# Tuning a minibinder against a Helicobacter cupin

The starting design is a helical minibinder of 92 residues, modelled against a cupin from an unclassified Helicobacter.

Target sequence: MINWLNADFSKKVQFNKLVSSPASDEMQIVIPAGEEIKEHKSPSMIAIQVLKGEIELKVLCSMFTLKDGDMKVIDTGGVEHALKAKVDSVVRLSIYKK

Starting design: SEELRELGREADEIFEKDNSQYTAPAMIWLSYLVHRVAEAGEEISREDIEETRNYVEELKEEVEEVPEEKTEYIEEYIEVAEDIIEYAESLQ

Backbone model:
Amino acid sequence: MINWLNADFSKKVQFNKLVSSPASDEMQIVIPAGEEIKEHKSPSMIAIQVLKGEIELKVLCSMFTLKDGDMKVIDTGGVEHALKAKVDSVVRLSIYKK
Amino acid sequence: SEELRELGREADEIFEKDNSQYTAPAMIWLSYLVHRVAEAGEEISREDIEETRNYVEELKEEVEEVPEEKTEYIEEYIEVAEDIIEYAESLQ
Repeated sequence: MINWLNADFSKKVQFNKLVSSPASDEMQIVIPAGEEIKEHKSPSMIAIQVLKGEIELKVLCSMFTLKDGDMKVIDTGGVEHALKAKVDSVVRLSIYKK
Repeated sequence: SEELRELGREADEIFEKDNSQYTAPAMIWLSYLVHRVAEAGEEISREDIEETRNYVEELKEEVEEVPEEKTEYIEEYIEVAEDIIEYAESLQ
């Protein structure tokens, strides 16, 4: 039913809420190569999973490289993080409602 | 609580037309706030309300940087977002 890899990289960064439930919101983030998502905080625990591509993820002072299938969990809210796409990338962002 | 759910749905519908990174942080915080109050019946800390307001204020500053065709959607979003915040504050 939902194709998480259906993405248009000719546009700017796009956030698509594909699933909303009492447990979580599940967002597709489409990030063309070289695009960035500036530093911000989430209100709750999140999981950032690269479905396709390569992302540089900054979490506070730490840097991580995530490729196809890699997932980073930030297990509490209020933690600053930022993303940069090294190549055209699709990210699944899970935002937990607890 | 029923009014808050309706405001939350309205905000989500507007976001679908915008879907930009400028609005996304505010949308994430607003969805969280609506869920905690309207669905879970839980108290929201003043700190969480203030963070939500901060992202809505940041969005107001960023609206001049967005593509012209999205400006109206973002301004409409901001109006609904402020109504949500005021409603949540009134319940404290």

Binder helix 2 lies across the target, with A24 against target F15, I28 against target P43 and I95, and W29 and Y32 along target loop K41–S44. On one flank, binder F15, N19 and Q21 meet the strand around target F15. On the other, helix 3 glutamates form salt bridges with target K38 and K41.

Nothing here is measured: every structure and every outcome comes from computation. Each mutant is compared with the parent sequence, the best design up to that point. Residues are the binder's unless labelled as the target's.

## N19H, A24L and E58D

The predicted effect is strongly negative. Loop residue N19 hydrogen-bonds to the backbone of target F15 and to target N16, whereas histidine only grazes that strand. The shorter D58 loses the salt bridge to target K38, while L24 adds contact with target I37. The lost polar links are plausible causes, but no change is tested alone.

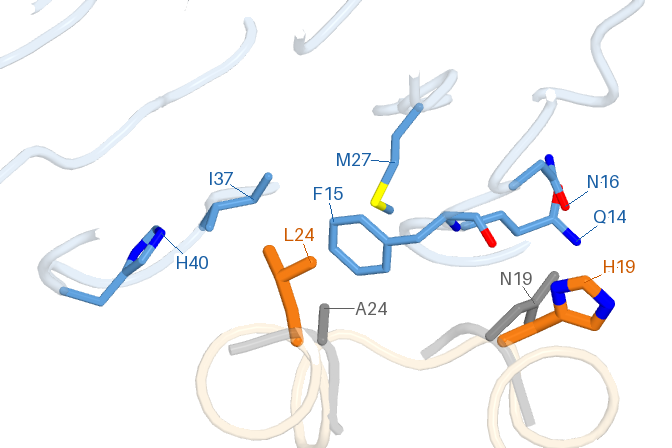
N19H and A24L near target Q14, F15, N16, M27, I37 and H40, with old side chains gray, new ones orange and target residues blue. In every panel, a dashed line is a polar contact in that particular model; only those that persist from model to model count as bonds in the text.

## R36Q

This mutant scores above the parent sequence and replaces it. On helix 2, arginine only brushes target K97, and glutamine only brushes target K98. Removing a positive charge near these lysines may ease repulsion.

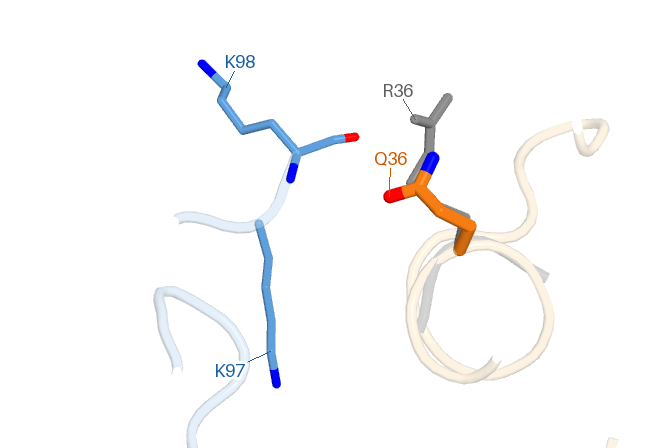
R36Q beside target K97 and K98.

## M27Y, H35Y and V66A

The trio outperforms in silico and is carried forward. On helix 2, Y27 keeps methionine's contact with target K17 and adds a hydrogen bond to it, while binder F15 takes over the contact with target M27. Y35 still rests against target K97 but leaves target P22. Loop position 66 is off the interface. The new hydrogen bond may help, though credit cannot be divided.

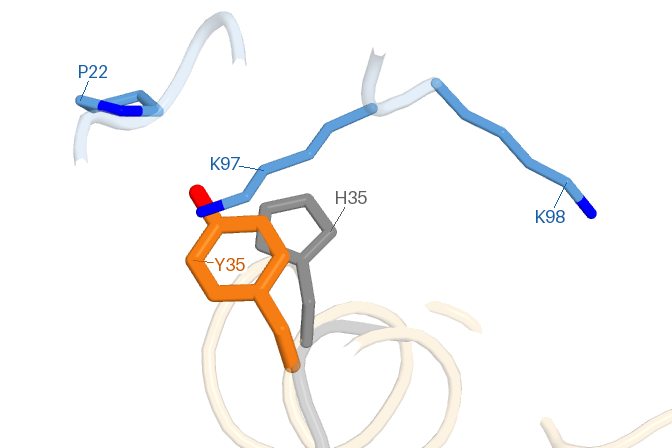
H35Y with target P22, K97 and K98.

## K17R and L30A

These changes are predicted to be neutral, so the parent sequence stays. Neither position, on helices 1 and 2, holds the target before or after, and contacts gained elsewhere come with others lost.

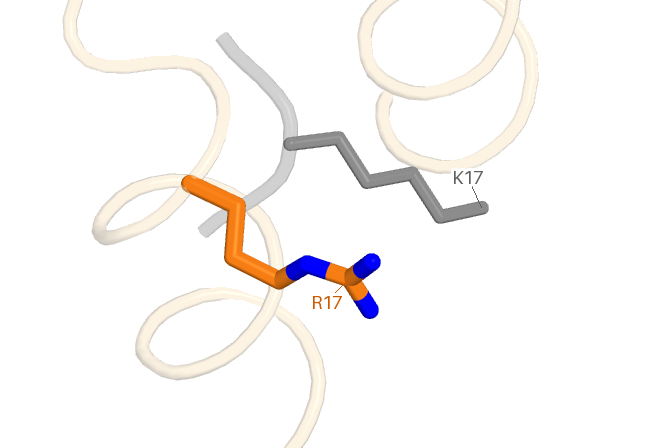
K17R, with no target residue close enough to draw.

## E62D and S90A

The pair scores below the parent sequence and is dropped. On helix 3, aspartate preserves the salt bridge to target K38, and position 90 on helix 4 stays off the interface. Any cost may be indirect: Q21 loses its hydrogen bond to the backbone of target E36, and E58 its salt bridge to target K41.

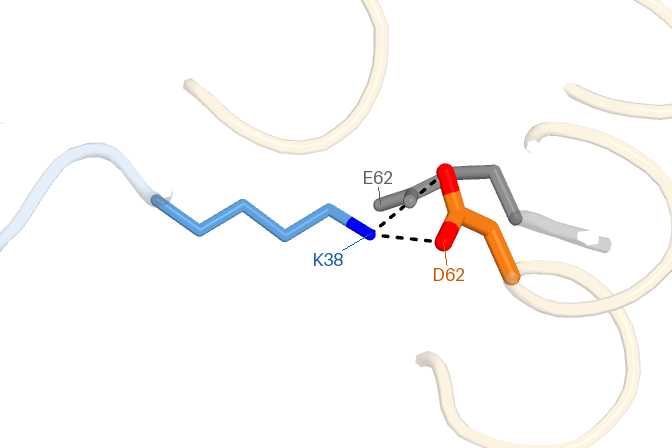
E62D beside target K38.

## Q36R and E43V

This mutant underperforms in silico and is set aside. The restored arginine gives up glutamine's light contact with target K97 and K98, while loop position 43 engages the target in neither form. Both changes make the binder less negative, which may suit this lysine-rich surface poorly.

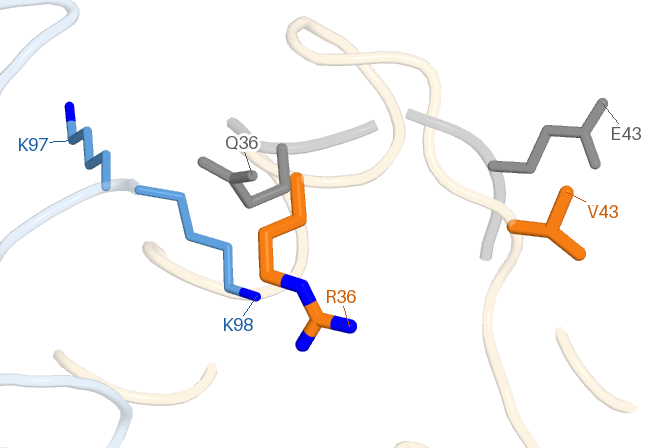
Q36R and E43V, with target K97 and K98.

## I14V

The predicted effect is negative, and I14 stays. Neither side chain has a lasting target contact, but neighbouring F15 loses touch with target M27. Trimming helix 1 may shift that flank, though the contacts give no clear explanation.

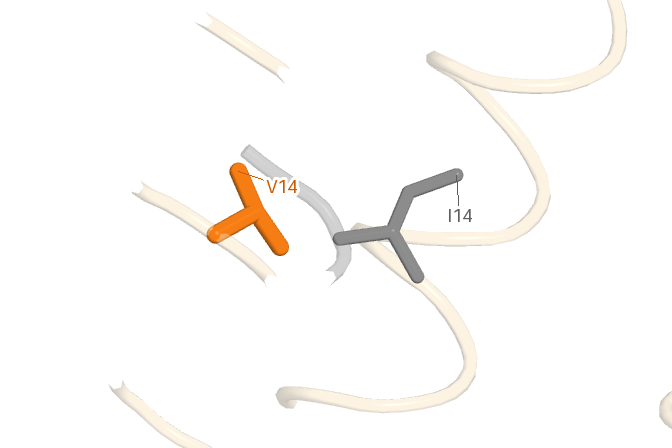
I14V, with no target residue near enough to show.

## I28K

Lysine is predicted to be highly deleterious and is rejected. I28 sits among target F15, M27, P43 and I95, a nonpolar patch. K28 keeps only I95 of these and instead hydrogen-bonds to target H40, S42 and H81. Those bonds apparently cannot repay the lost hydrophobic contact and the likely cost of burying a charge.

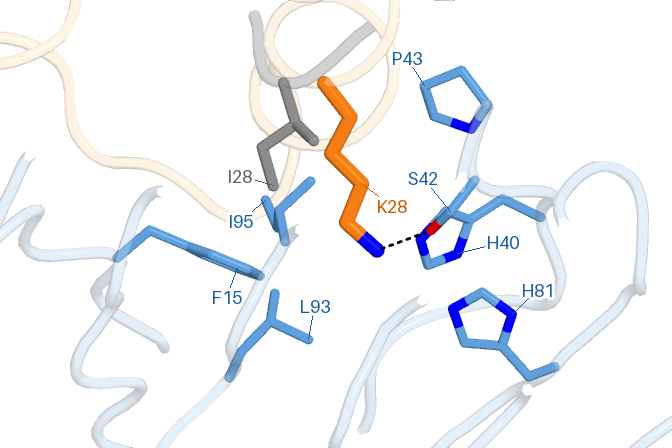
I28K among target F15, H40, S42, P43, H81, L93 and I95.

## F15V, A24V and Y32W

This combination scores far below the parent sequence, which stands. Binder F15 lies against target F15 and M27, but valine hardly reaches the first and misses the second. The backbone hydrogen bond from N19 to target F15 also disappears. V24 adds target I37 and W32 adds target K97, so the missing phenyl ring is the leading suspect, though it is not isolated.

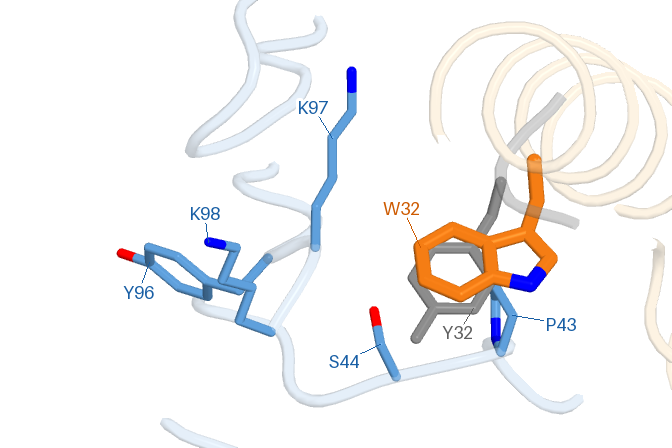
Y32W near target P43, S44, Y96, K97 and K98.

## L7I, L30A and Q36R

The mutant scores level with the parent sequence and is not adopted. Positions 7 and 30 are off the interface, and R36 just skims target K97. Since arginine comes with no net penalty here, the preference for glutamine seems to depend on context.

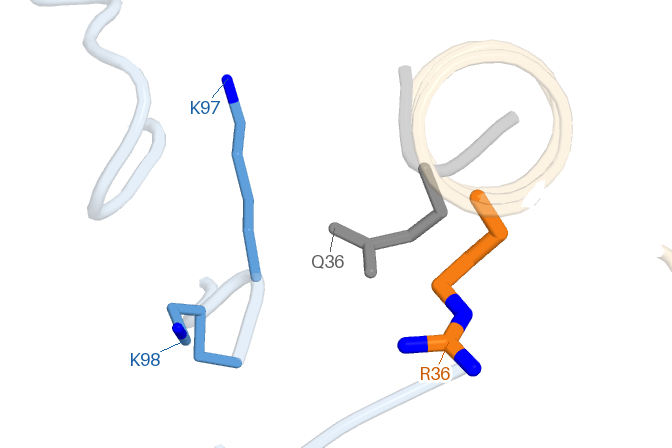
Q36R beside target K97 and K98.

## A38G and E62D

The predicted effect is neutral, leaving the parent sequence in place. Position 38 on helix 2 has no target partner as either residue, and D62 maintains the salt bridge to target K38.

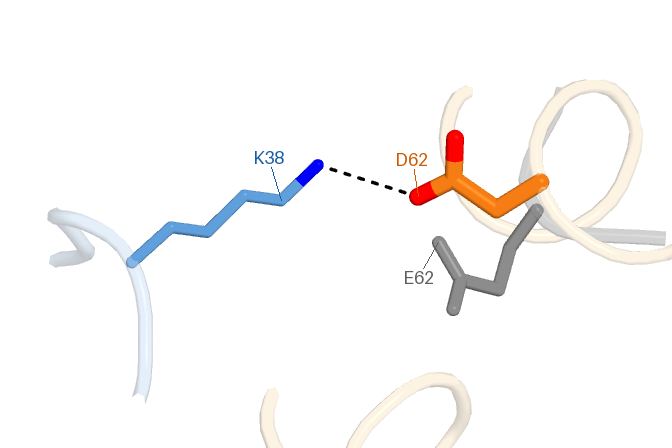
E62D and target K38, with the old binder laid onto the new pose.

## E62D

On its own, this change underperforms in silico and is not kept. The salt bridge to target K38 survives, but Q21 again loses its hydrogen bond to target E36. The shorter side chain may pull the binder slightly out of position, an effect that other changes could mask.

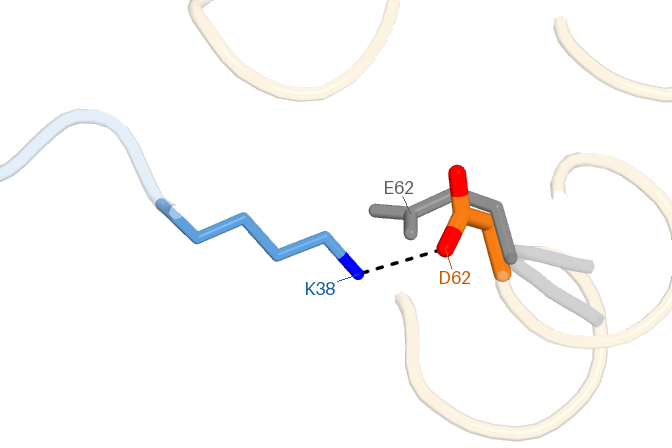
E62D next to target K38.

## E62D and A88L

Together these are predicted to be beneficial, and both enter the parent sequence. D62 still pairs with target K38. Elsewhere, D12 regains a salt bridge to target K17 and W29 a hydrogen bond to the backbone of target K41, while N19 loses some contacts. Because E62D alone scores below its parent, the gain points to A88L on helix 4. Leucine holds no target residue, so it may act by firming up the binder's fold.

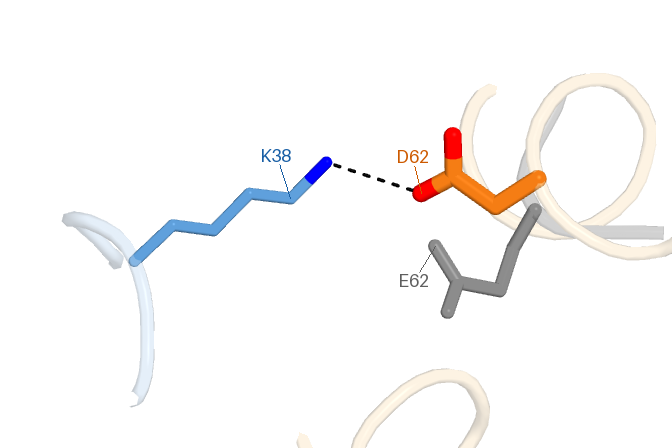
E62D with target K38, the old binder overlaid on the new pose.

## Y27E and W29V

The predicted effect is sharply negative, and both are discarded. E27 forms a salt bridge with target K17 but leaves target M27. W29 spans target K41, S42 and P43 and hydrogen-bonds to the backbone there, whereas valine only grazes the proline. N19 also loses its hydrogen bonds. One new charge pair seems a poor trade for two aromatic side chains.

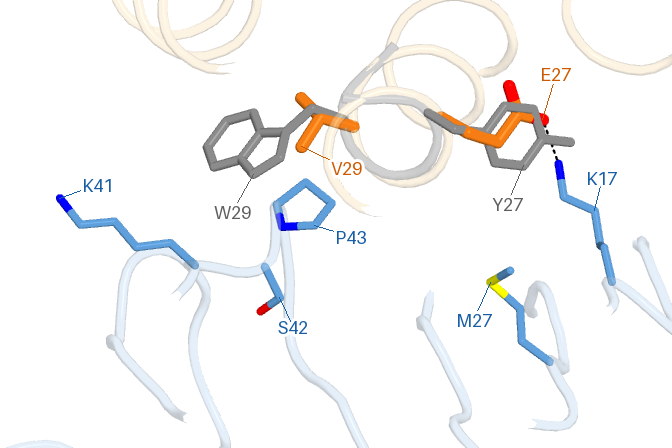
W29V and Y27E with target K17, M27, K41, S42 and P43.

## Q21D, I28V and W29Q

This mutant underperforms by a wide margin in silico, so the parent sequence remains. D21 still touches target V13 and F15 but, lacking glutamine's reach and amide donor, loses the hydrogen bond to target E36. V28 no longer reaches target M27, and Q29 retains only target P43. Each change thins the interface, so blame may be shared.

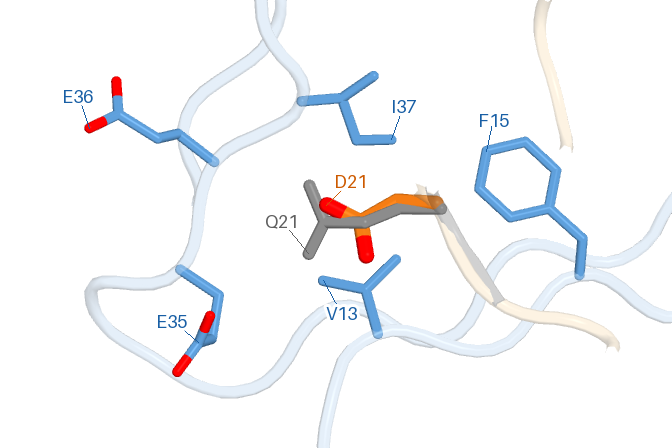
Q21D near target V13, F15, E35, E36 and I37.

## S20N and Y32D

The pair is predicted to be strongly deleterious and is not retained. Loop position 20 lightly touches target V13 and F15 either way. Y32 covers target P43, S44 and K97, while aspartate keeps only the proline and forms no salt bridge with the lysine. Losing the ring is the likelier cause, although contacts on the N19 flank also rearrange.

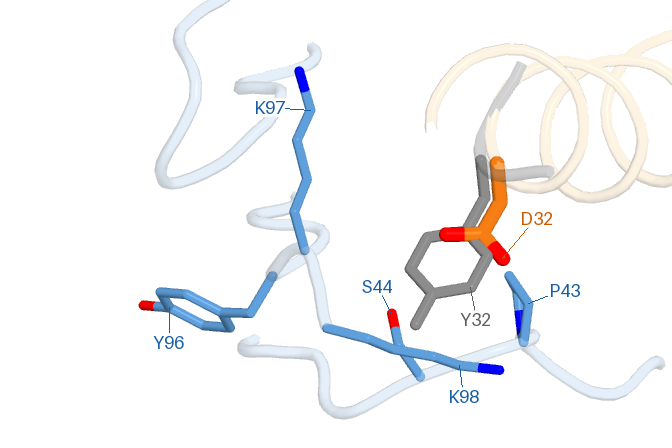
Y32D near target P43, S44, Y96, K97 and K98.

## The best design

The best design carries M27Y, H35Y, R36Q, E62D, V66A and A88L. It scores far above the starting design, and its interface is predicted with confidence.

Final sequence: SEELRELGREADEIFEKDNSQYTAPAYIWLSYLVYQVAEAGEEISREDIEETRNYVEELKEDVEEAPEEKTEYIEEYIEVAEDIIEYLESLQ

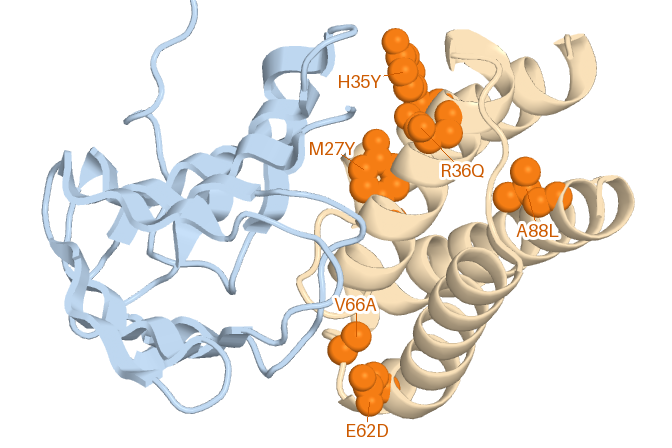
The final complex, with the target pale blue, the binder pale orange and side chains that differ from the start as orange spheres.

## What this target wants from a binder

The predictions favor a hydrophobic centre framed by aromatic rings. I28 covers target M27, P43 and I95, and binder F15 meets target F15 and M27. W29 and Y32 lie along the loop around target P43, with Y27 at target K17 and Y35 at target K97.

At the edges, the models favor the amide residues N19 and Q21, which hydrogen-bond to the target backbone, and, less consistently, an uncharged residue at 36. Acidic residues at 12, 51, 58 and 62 pair with target lysines, although aspartate at 62 brings a gain only alongside L88.

The predictions argue against a positive charge at 28 and against shrinking the rings at 15, 27, 29 or 32, though those rings are only removed alongside other changes. New hydrogen bonds or salt bridges do not appear to make up for lost nonpolar contact, and positions outside the interface, such as 14 and 88, can still matter.